# Substitutions in a minibinder against a cupin type-2 domain protein

The binder covers a patch of strands and adjoining loops on a cupin type-2 domain-containing protein from Bacteroidota. This surface mixes small nonpolar side chains and prolines with polar residues, including several glutamates. All structures and outcomes here are model predictions, and none has been tested experimentally.

Target sequence: MSSNSFLRLKEDILEKELVPGFNARLIHTDEVTIGHVQAQKGSVLPEHQHPHQQVTNVISGKLSMTVDGKTKICEAGDAVVIPGNTPHSAEALTDCYLIDVFHPVREDYK

Starting binder sequence: NQDAEDARRAKKAIVEFRAEIARIQAMTDPEEKKAAARDLFRRVFAAYQRYGKKNPRARRILLREFRILFKLL

Folding the sequences together gives this model.
């Protein structure tokens, strides 16, 4: 499994509950963590920060993102760039599917 | 009216959550503390969904409680 370049999310990667309503399947390399995130309508990822740079890509749904006190409603095709150590939060206005990219690796997610 | 009653229920819930947070923060077993924090997070989330849209004060307090509990997860 770990020596295989080919991953099948549902079969090879366990789902991790970040908070109630935000569930992620996490892929870790030597350099990055990629999170495939399902967010339930109405769920909140509370304001927090981490040293890792982050790009949140909205694949489907509507997500209210707050970054450094500025709030935008993001939709499919939108991306949010969050510099390291920048406070941010999210609220799912619908069910959402997101792809989060972190650099460096989120060791705390392992 | 319903808005006034909801404001009273929100205030009562917030007082109860504050006490629960203090209890959880005083726990010494890390696994019990995490489990209790996750359970309370779900209850705060339910209150947020029910009261947060029409009550800005409750919304702000509940969001703070989310942040406190998130650090315990």
């Amino acid at each position: 499994m770990s020596s295989n370049s080919f991953l099948r999310l549902k079969e090879d990667i366990l789902e991790k509950e970040l908070v109630p309503g935000f569930n992620a399947r996490l892929i870790h390399t030597d350099e990055v963590t990629i999170g495939h995130v399902q967010a339930q309508k109405g769920s909140v990822l509370p304001e927090h920060q981490h040293p890792h740079q982050q790009v949140t890509n909205v694949i489907s749904g509507k997500l209210s993102m707050t970054v450094d006190g500025k709030t935008k409603i993001c939709e499919a095709g939108d991306a949010v760039v969050i510099p390291g150590n920048t406070p941010h939060s999210a609220e799912a206005l619908t069910d959402c599917y997101l792809i989060d990219v972190f650099h460096p690796v989120r060791e705390d997610y392992k | 009216n319903q808005d006034a009653e909801d404001a009273r229920r929100a205030k009562k819930a917030i007082v109860e959550f504050r006490a629960e947070i203090a209890r959880i923060q005083a726990m010494t077993d890390p696994e019990e503390k995490k489990a209790a924090a996750r359970d309370l997070f779900r209850r705060v989330f339910a209150a947020y969904q029910r009261y947060g849209k029409k009550n800005p004060r409750a919304r702000r307090i509940l969001l703070r409680e989310f942040r406190i509990l998130f650090k315990l997860l």

The binder has 73 residues and meets the target mainly through its second and third helices. Substitutions always refer to the binder. Each candidate is made from, and compared with, the parent, meaning the best design so far.

## 1. L73V

With L73V, predicted binding of the target deteriorates. Leu73, in the loop that ends the binder, only grazes the target's Leu18 and Val19. With valine there, the complex cannot be modelled with confidence. A shorter side chain may fall out of reach of this nonpolar spot, though such a light contact hardly explains the loss. The starting design remains the parent.

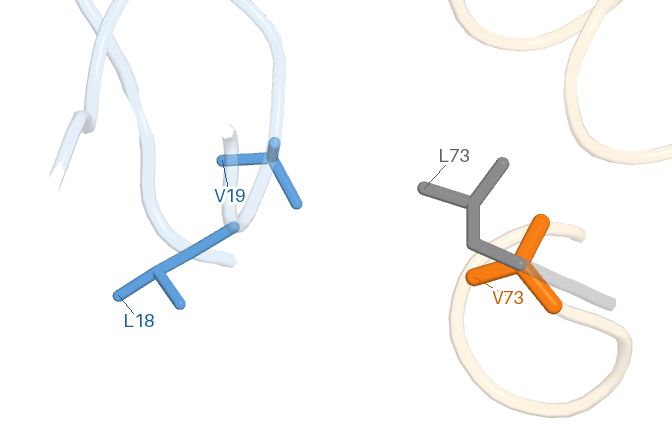
L73V beside the target's Leu18 and Val19, with the old side chain in gray, the new one in orange and target residues in blue. Here and below, any dashes link polar atoms that lie close in one sampled model; the text goes by what most predictions agree on, which may be fewer bonds.

## 2. R38E

The R38E variant is predicted to bind less tightly than the parent. Arg38, on helix 2, forms a salt bridge with the target's Glu17, whereas glutamate finds no lasting partner. The substitution removes an attraction and brings like charges near each other, which probably accounts for the decline. Arg38 stays.

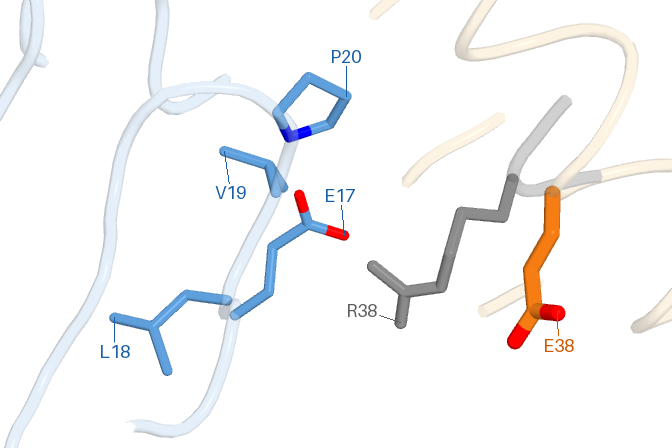
R38E with the target's Glu17, Leu18, Val19 and Pro20.

## 3. R9E and F66L

For R9E and F66L together, the prediction is enhanced binding. Position 9, on helix 1, makes no persistent target contact as either residue. On helix 3, Phe66 lies against the target's Val44 and Pro46, while leucine only brushes Pro46. The binder's Tyr48 also loses its hydrogen bond to the target's Glu91.

These thinner contacts do not explain the gain, and neither substitution can be credited alone. Both pass into the new parent.

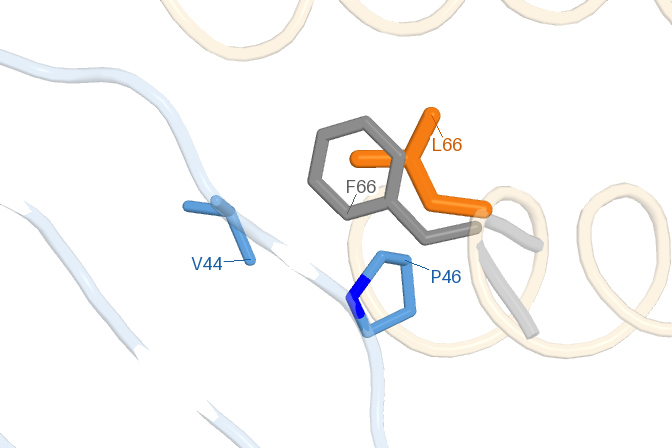
F66L with the target's Val44 and Pro46.

## 4. L73F

With L73F in place, the binder's hold on the target is expected to tighten. Like the leucine it replaces, the terminal phenylalanine makes only light contact with the target's Leu18 and Val19. The contacts therefore offer no clear explanation, but a larger nonpolar side chain may cover this spot better, which would also fit the decline with valine. This candidate becomes the parent.

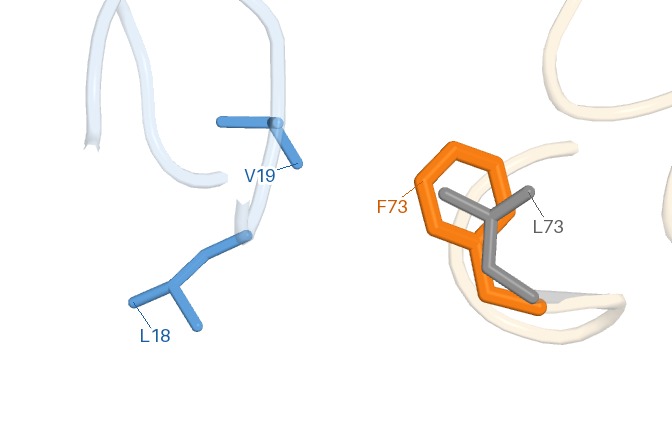
L73F with the target's Leu18 and Val19.

## 5. F70I

If F70I is tested, the model expects it to come out behind the parent. Phe70, on helix 3, rests against the target's Val19, Leu45, Pro46 and His48, bridging segments that are far apart in sequence. Isoleucine keeps Val19 and Pro46 but loses Leu45 and His48. Nonpolar character alone seems insufficient without the breadth of a ring, and Phe70 is retained.

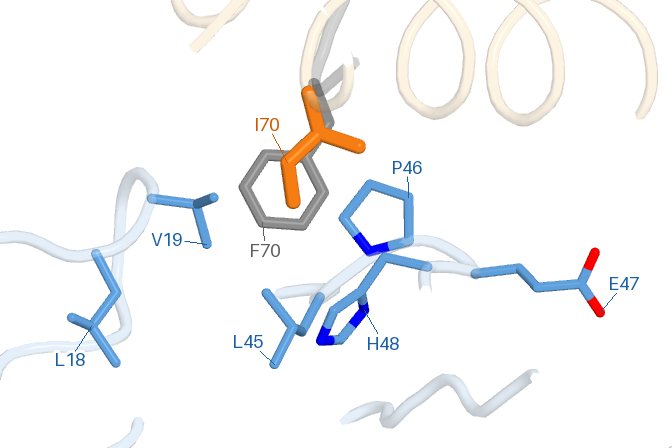
F70I with the target's Val19, Leu45, Pro46 and His48.

## 6. F41P

F41P is predicted to lower affinity sharply. Phe41, on helix 2, covers the target's Val19, Pro20 and Pro46, and the proline variant has no reliable bound model. Proline removes the ring and lacks the backbone NH needed for helical hydrogen bonding, so it may damage both the contact and the helix that presents it. The parent is unchanged.

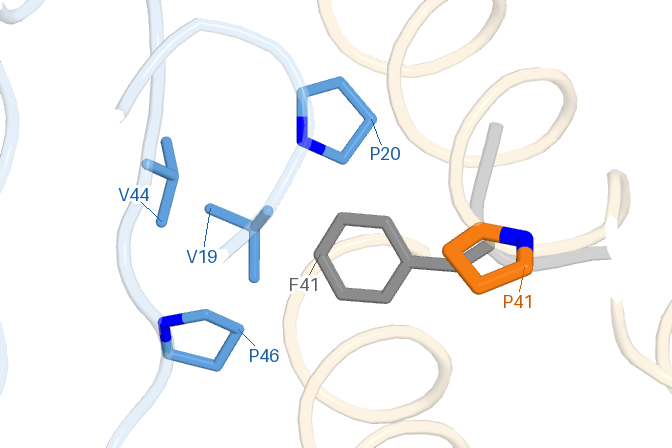
F41P laid onto the parent's pose, with the target's Val19, Pro20, Val44 and Pro46.

## 7. F70N

Computed binding after F70N deteriorates greatly. The ring that spans the target's Val19, Leu45, Pro46 and His48 gives way to a small amide, and the model no longer places the binder with confidence. Asparagine probably covers too little of this largely nonpolar surface, and its polar group is costly to bury. The substitution is dropped.

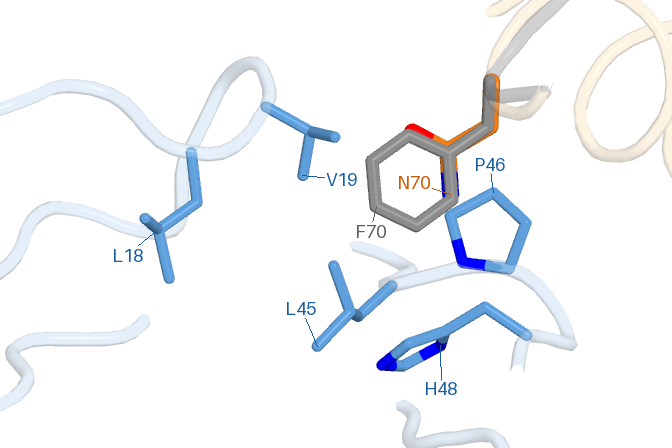
F70N laid onto the parent's pose, with the target's Val19, Leu45, Pro46 and His48.

## 8. Y48F

The Y48F variant is expected to bind about as well as the parent. On helix 2, either ring sits against the target's Val44. The tyrosine's hydrogen bond to the target's Glu91 is already absent in this parent, so removing the hydroxyl plausibly costs little. With no gain, Tyr48 stays.

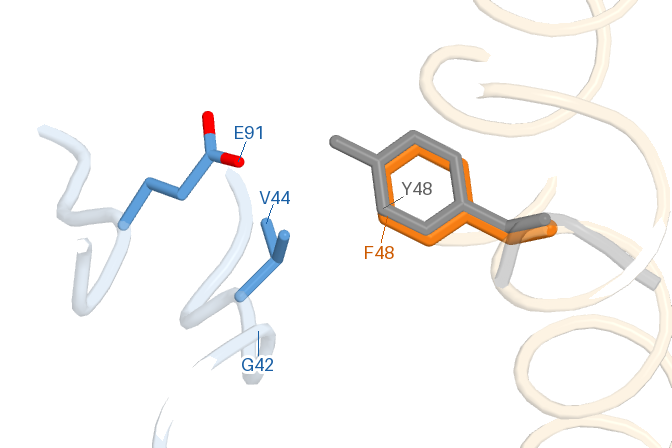
Y48F with the target's Gly42, Val44 and Glu91.

## 9. F70Y

For F70Y, the predicted effect on binding is about neutral. Tyrosine reproduces the contacts of phenylalanine with the target's Val19, Leu45, Pro46 and His48. Alongside the isoleucine and asparagine results, this suggests that the site rewards a broad aromatic ring and has room for a hydroxyl at its tip. The parent keeps Phe70.

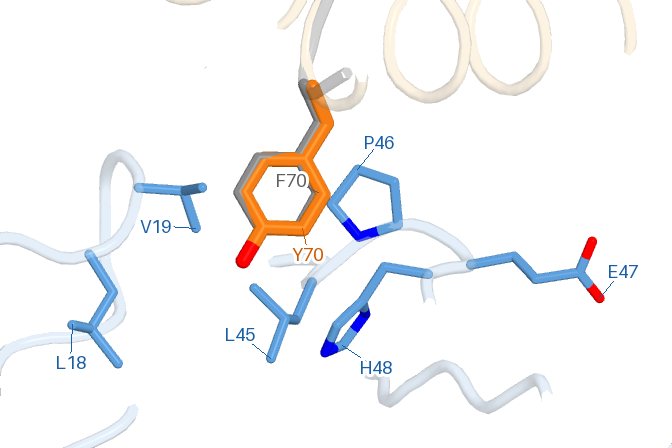
F70Y with the target's Val19, Leu45, Pro46 and His48.

## 10. F45W and L66V

With F45W and L66V both present, the binder's modelled hold loosens severely. In the parent, Phe45 on helix 2 meets the target's Pro20 and Ser43, and Leu66 just reaches the target's Pro46. The variant yields no dependable complex. Tryptophan may be too bulky for its site, and valine is short and less suited to a helix, but their effects cannot be separated here. Neither is kept.

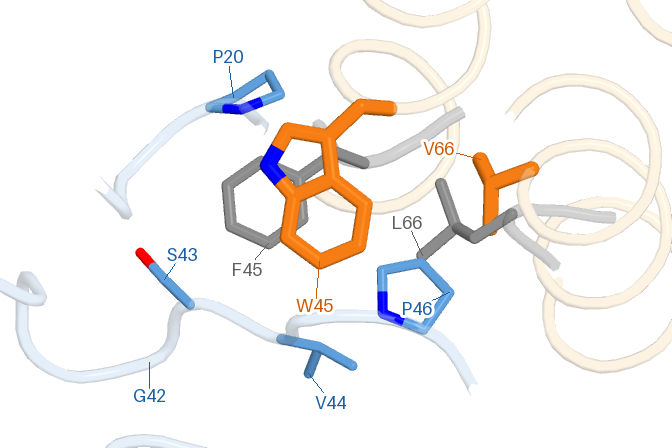
F45W and L66V with the target's Pro20, Ser43, Val44 and Pro46.

## 11. F45L

F45L is predicted to come out far ahead of the parent. Where phenylalanine touches the target's Pro20 and Ser43, leucine settles against Ser43 and Val44. Other binder residues gain contacts too: Arg38 recovers its salt bridge to the target's Glu17, which the parent has lost, Tyr48 leans on Glu91, and Gln49 hydrogen-bonds to the backbone of Gly42.

Because these gains run along helix 2, the smaller side chain may let the whole helix seat better. Leu45 is carried into the new parent.

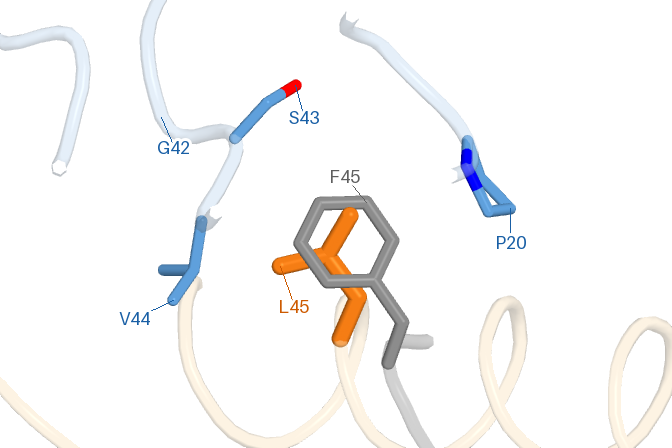
F45L with the target's Pro20, Gly42, Ser43 and Val44.

## 12. F41V

The model marks F41V as strongly affinity-lowering. Valine still touches the target's Pro20 but misses Val19 and Pro46. The binder's Phe70 picks up contact with Pro20, while Arg42 loses its contacts with the target's Glu17 and Pro20, and Gln49 no longer rests on Gly42. A short, β-branched side chain apparently cannot replace the ring, and its effects spread along helix 2. Phe41 remains.

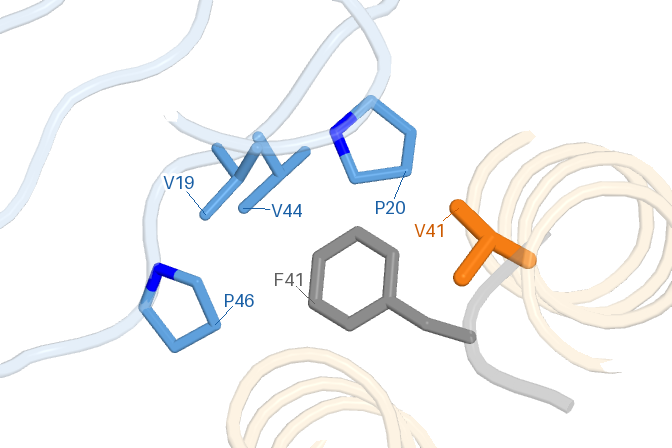
F41V with the target's Val19, Pro20 and Pro46.

## 13. R59Y

After R59Y, predicted binding falls steeply. Arg59, on helix 3, forms a salt bridge with the target's Glu91, and with tyrosine the binder's placement becomes uncertain. Tyrosine can donate a hydrogen bond but has neither the charge nor the flexibility of arginine, so this ion pair may help fix the binder's position. Arg59 is retained.

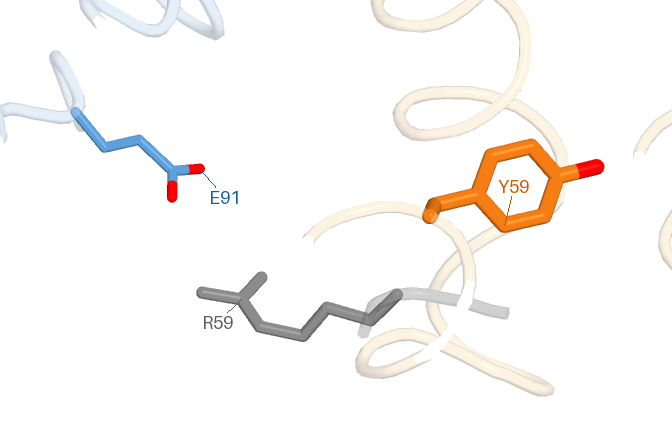
R59Y laid onto the parent's pose, with the target's Glu91.

## 14. L45K and R59A

The variant with L45K and R59A is expected to bind far less tightly than the parent. Lysine at binder position 45 keeps contact with the target's Ser43 and hydrogen-bonds to it and to the backbone of Pro20, but gives up Val44. Ala59 has no stable target contact, so the salt bridge to Glu91 is gone.

The new hydrogen bonds evidently do not offset the losses. R59Y makes the missing salt bridge a plausible cause, though the lysine may also contribute. Both substitutions are discarded.

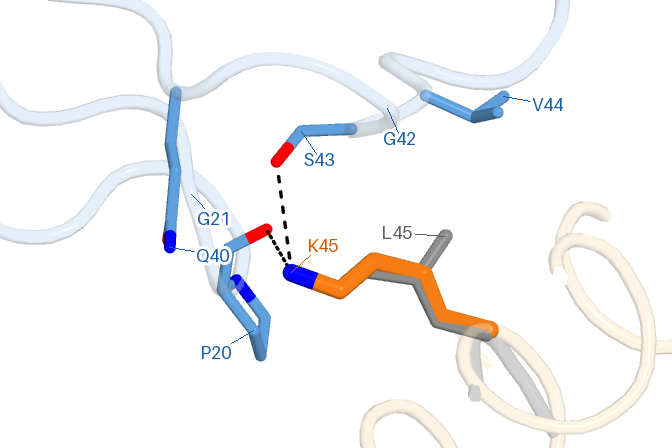
L45K with the target's Pro20, Ser43 and Val44.

## 15. F41Q

For F41Q, the model calls for reduced binding. Glutamine retains only the target's Pro20, losing Val19 and Pro46, and the binder's Phe73 comes away from Val19 and Pro20. Arg38 gains contacts with the target's Glu17 and Pro20, plus a hydrogen bond to the backbone of Leu18.

Those gains, or glutamine's better fit in a helix, may explain why the decline is milder than with valine or proline. All of these replacements lack the ring, and Phe41 stays.

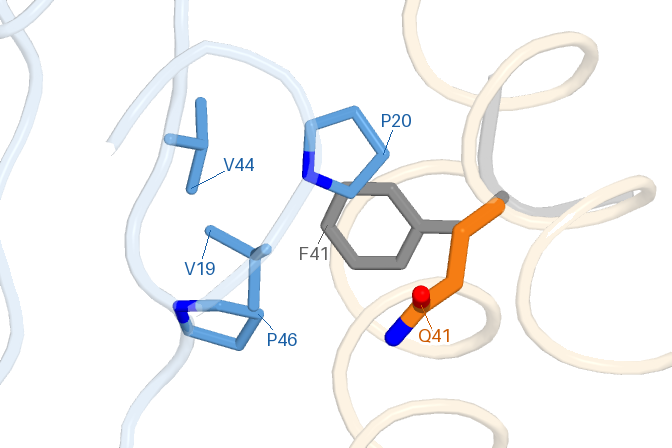
F41Q with the target's Val19, Pro20 and Pro46.

## 16. R38M

With R38M, the binder's predicted hold stays about the same. Methionine trades the salt bridge to the target's Glu17 for simple packing against that residue. A positive charge thus appears dispensable here, perhaps because the binder's Arg42 is also placed to pair with Glu17. The earlier decline with R38E may owe more to repulsion than to the missing bridge. The parent keeps Arg38.

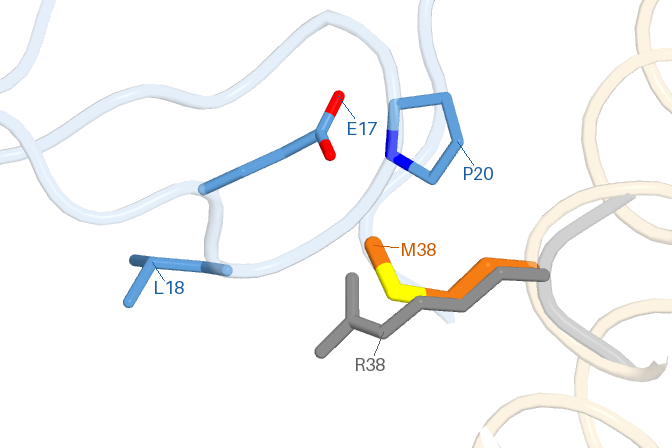
R38M with the target's Glu17, Leu18 and Pro20.

## 17. F70D

If F70D is tested, it is expected to fall far behind the parent. The ring's contacts with the target's Val19, Leu45, Pro46 and His48 are replaced by no credible binding arrangement. Aspartate is small like asparagine and also charged, so it is presumably costly to strip of water against this mostly nonpolar site. It is not adopted.

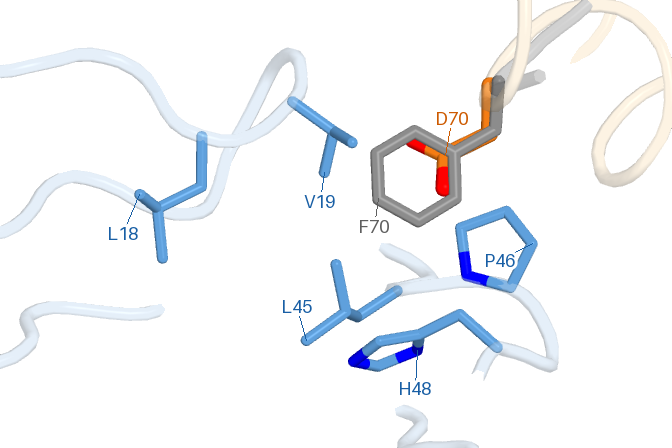
F70D laid onto the parent's pose, with the target's Val19, Leu45, Pro46 and His48.

## 18. R42A

R42A is predicted to preserve affinity. Arg42, on helix 2, pairs with the target's Glu17 and lies against Pro20. Alanine loses the salt bridge but still touches Pro20, which the binder's Arg38 now contacts too. Together with R38M, this suggests that either arginine can be spared while the other remains. The parent is unchanged.

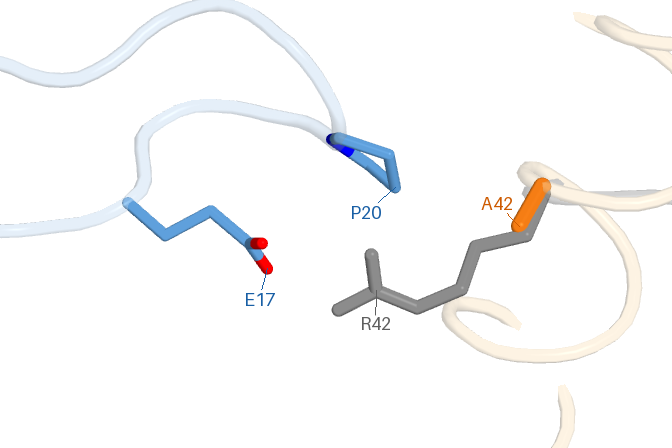
R42A with the target's Glu17 and Pro20.

## 19. L66I

With L66I, modelled binding deteriorates sharply. In this parent Leu66 sits against the target's Val44, whereas isoleucine contacts Pro46 instead. The two side chains are the same size, so shape is the likely cause: branching next to the backbone may disturb the packing of helix 3. The small shift in contacts does not by itself explain so large a loss. Leu66 stays.

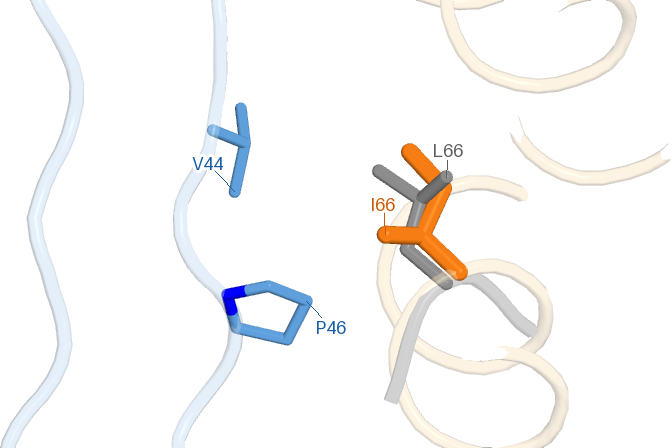
L66I with the target's Val44 and Pro46.

## The resulting design

The best design overall is candidate 11, which carries R9E, F45L, F66L and L73F. It is predicted to bind far better than the starting design, and its interface is modelled with confidence.

Final binder sequence: NQDAEDAREAKKAIVEFRAEIARIQAMTDPEEKKAAARDLFRRVLAAYQRYGKKNPRARRILLRELRILFKLF

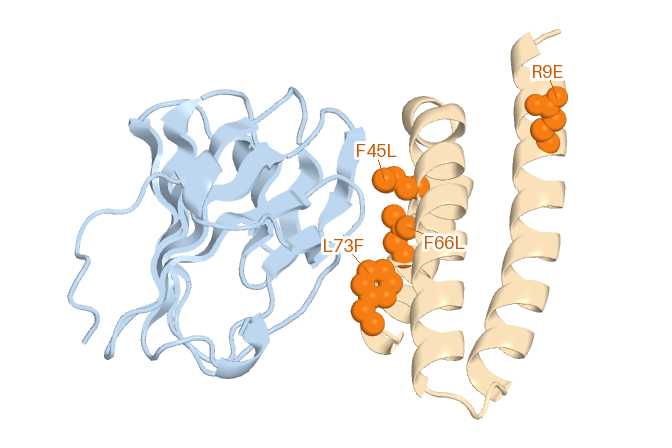
The final complex, with the target in pale blue, the binder in pale orange and the side chains that differ from the start as orange spheres.

## What the target wants from a binder

The predictions favor aromatic rings over the target's Val19 and Pro46. Binder position 41 does best with phenylalanine, which also covers Pro20. Position 70 accepts phenylalanine or tyrosine, reaching the target's Leu45 and His48. At position 73, beside Val19 and Pro20, phenylalanine is preferred to leucine, and leucine to valine.

Along the target's Ser43 and Val44, fit seems to matter more than bulk. Leucine is strongly favored over phenylalanine at binder position 45, and over isoleucine at 66. The ring at position 48 also covers Val44, and its hydroxyl is dispensable in the parent where that is examined, although it bonds to Glu91 in the final model.

Among the charged contacts, the predictions favor keeping the binder's Arg59 opposite the target's Glu91. Opposite Glu17, Arg38 can give way to methionine or Arg42 to alanine, though losing both is untried.

The substitutions to avoid are smaller or nonaromatic residues at binder positions 41 and 70, especially proline or valine at 41 and asparagine or aspartate at 70, along with isoleucine at 66, a negative charge at 38 and loss of the arginine at 59.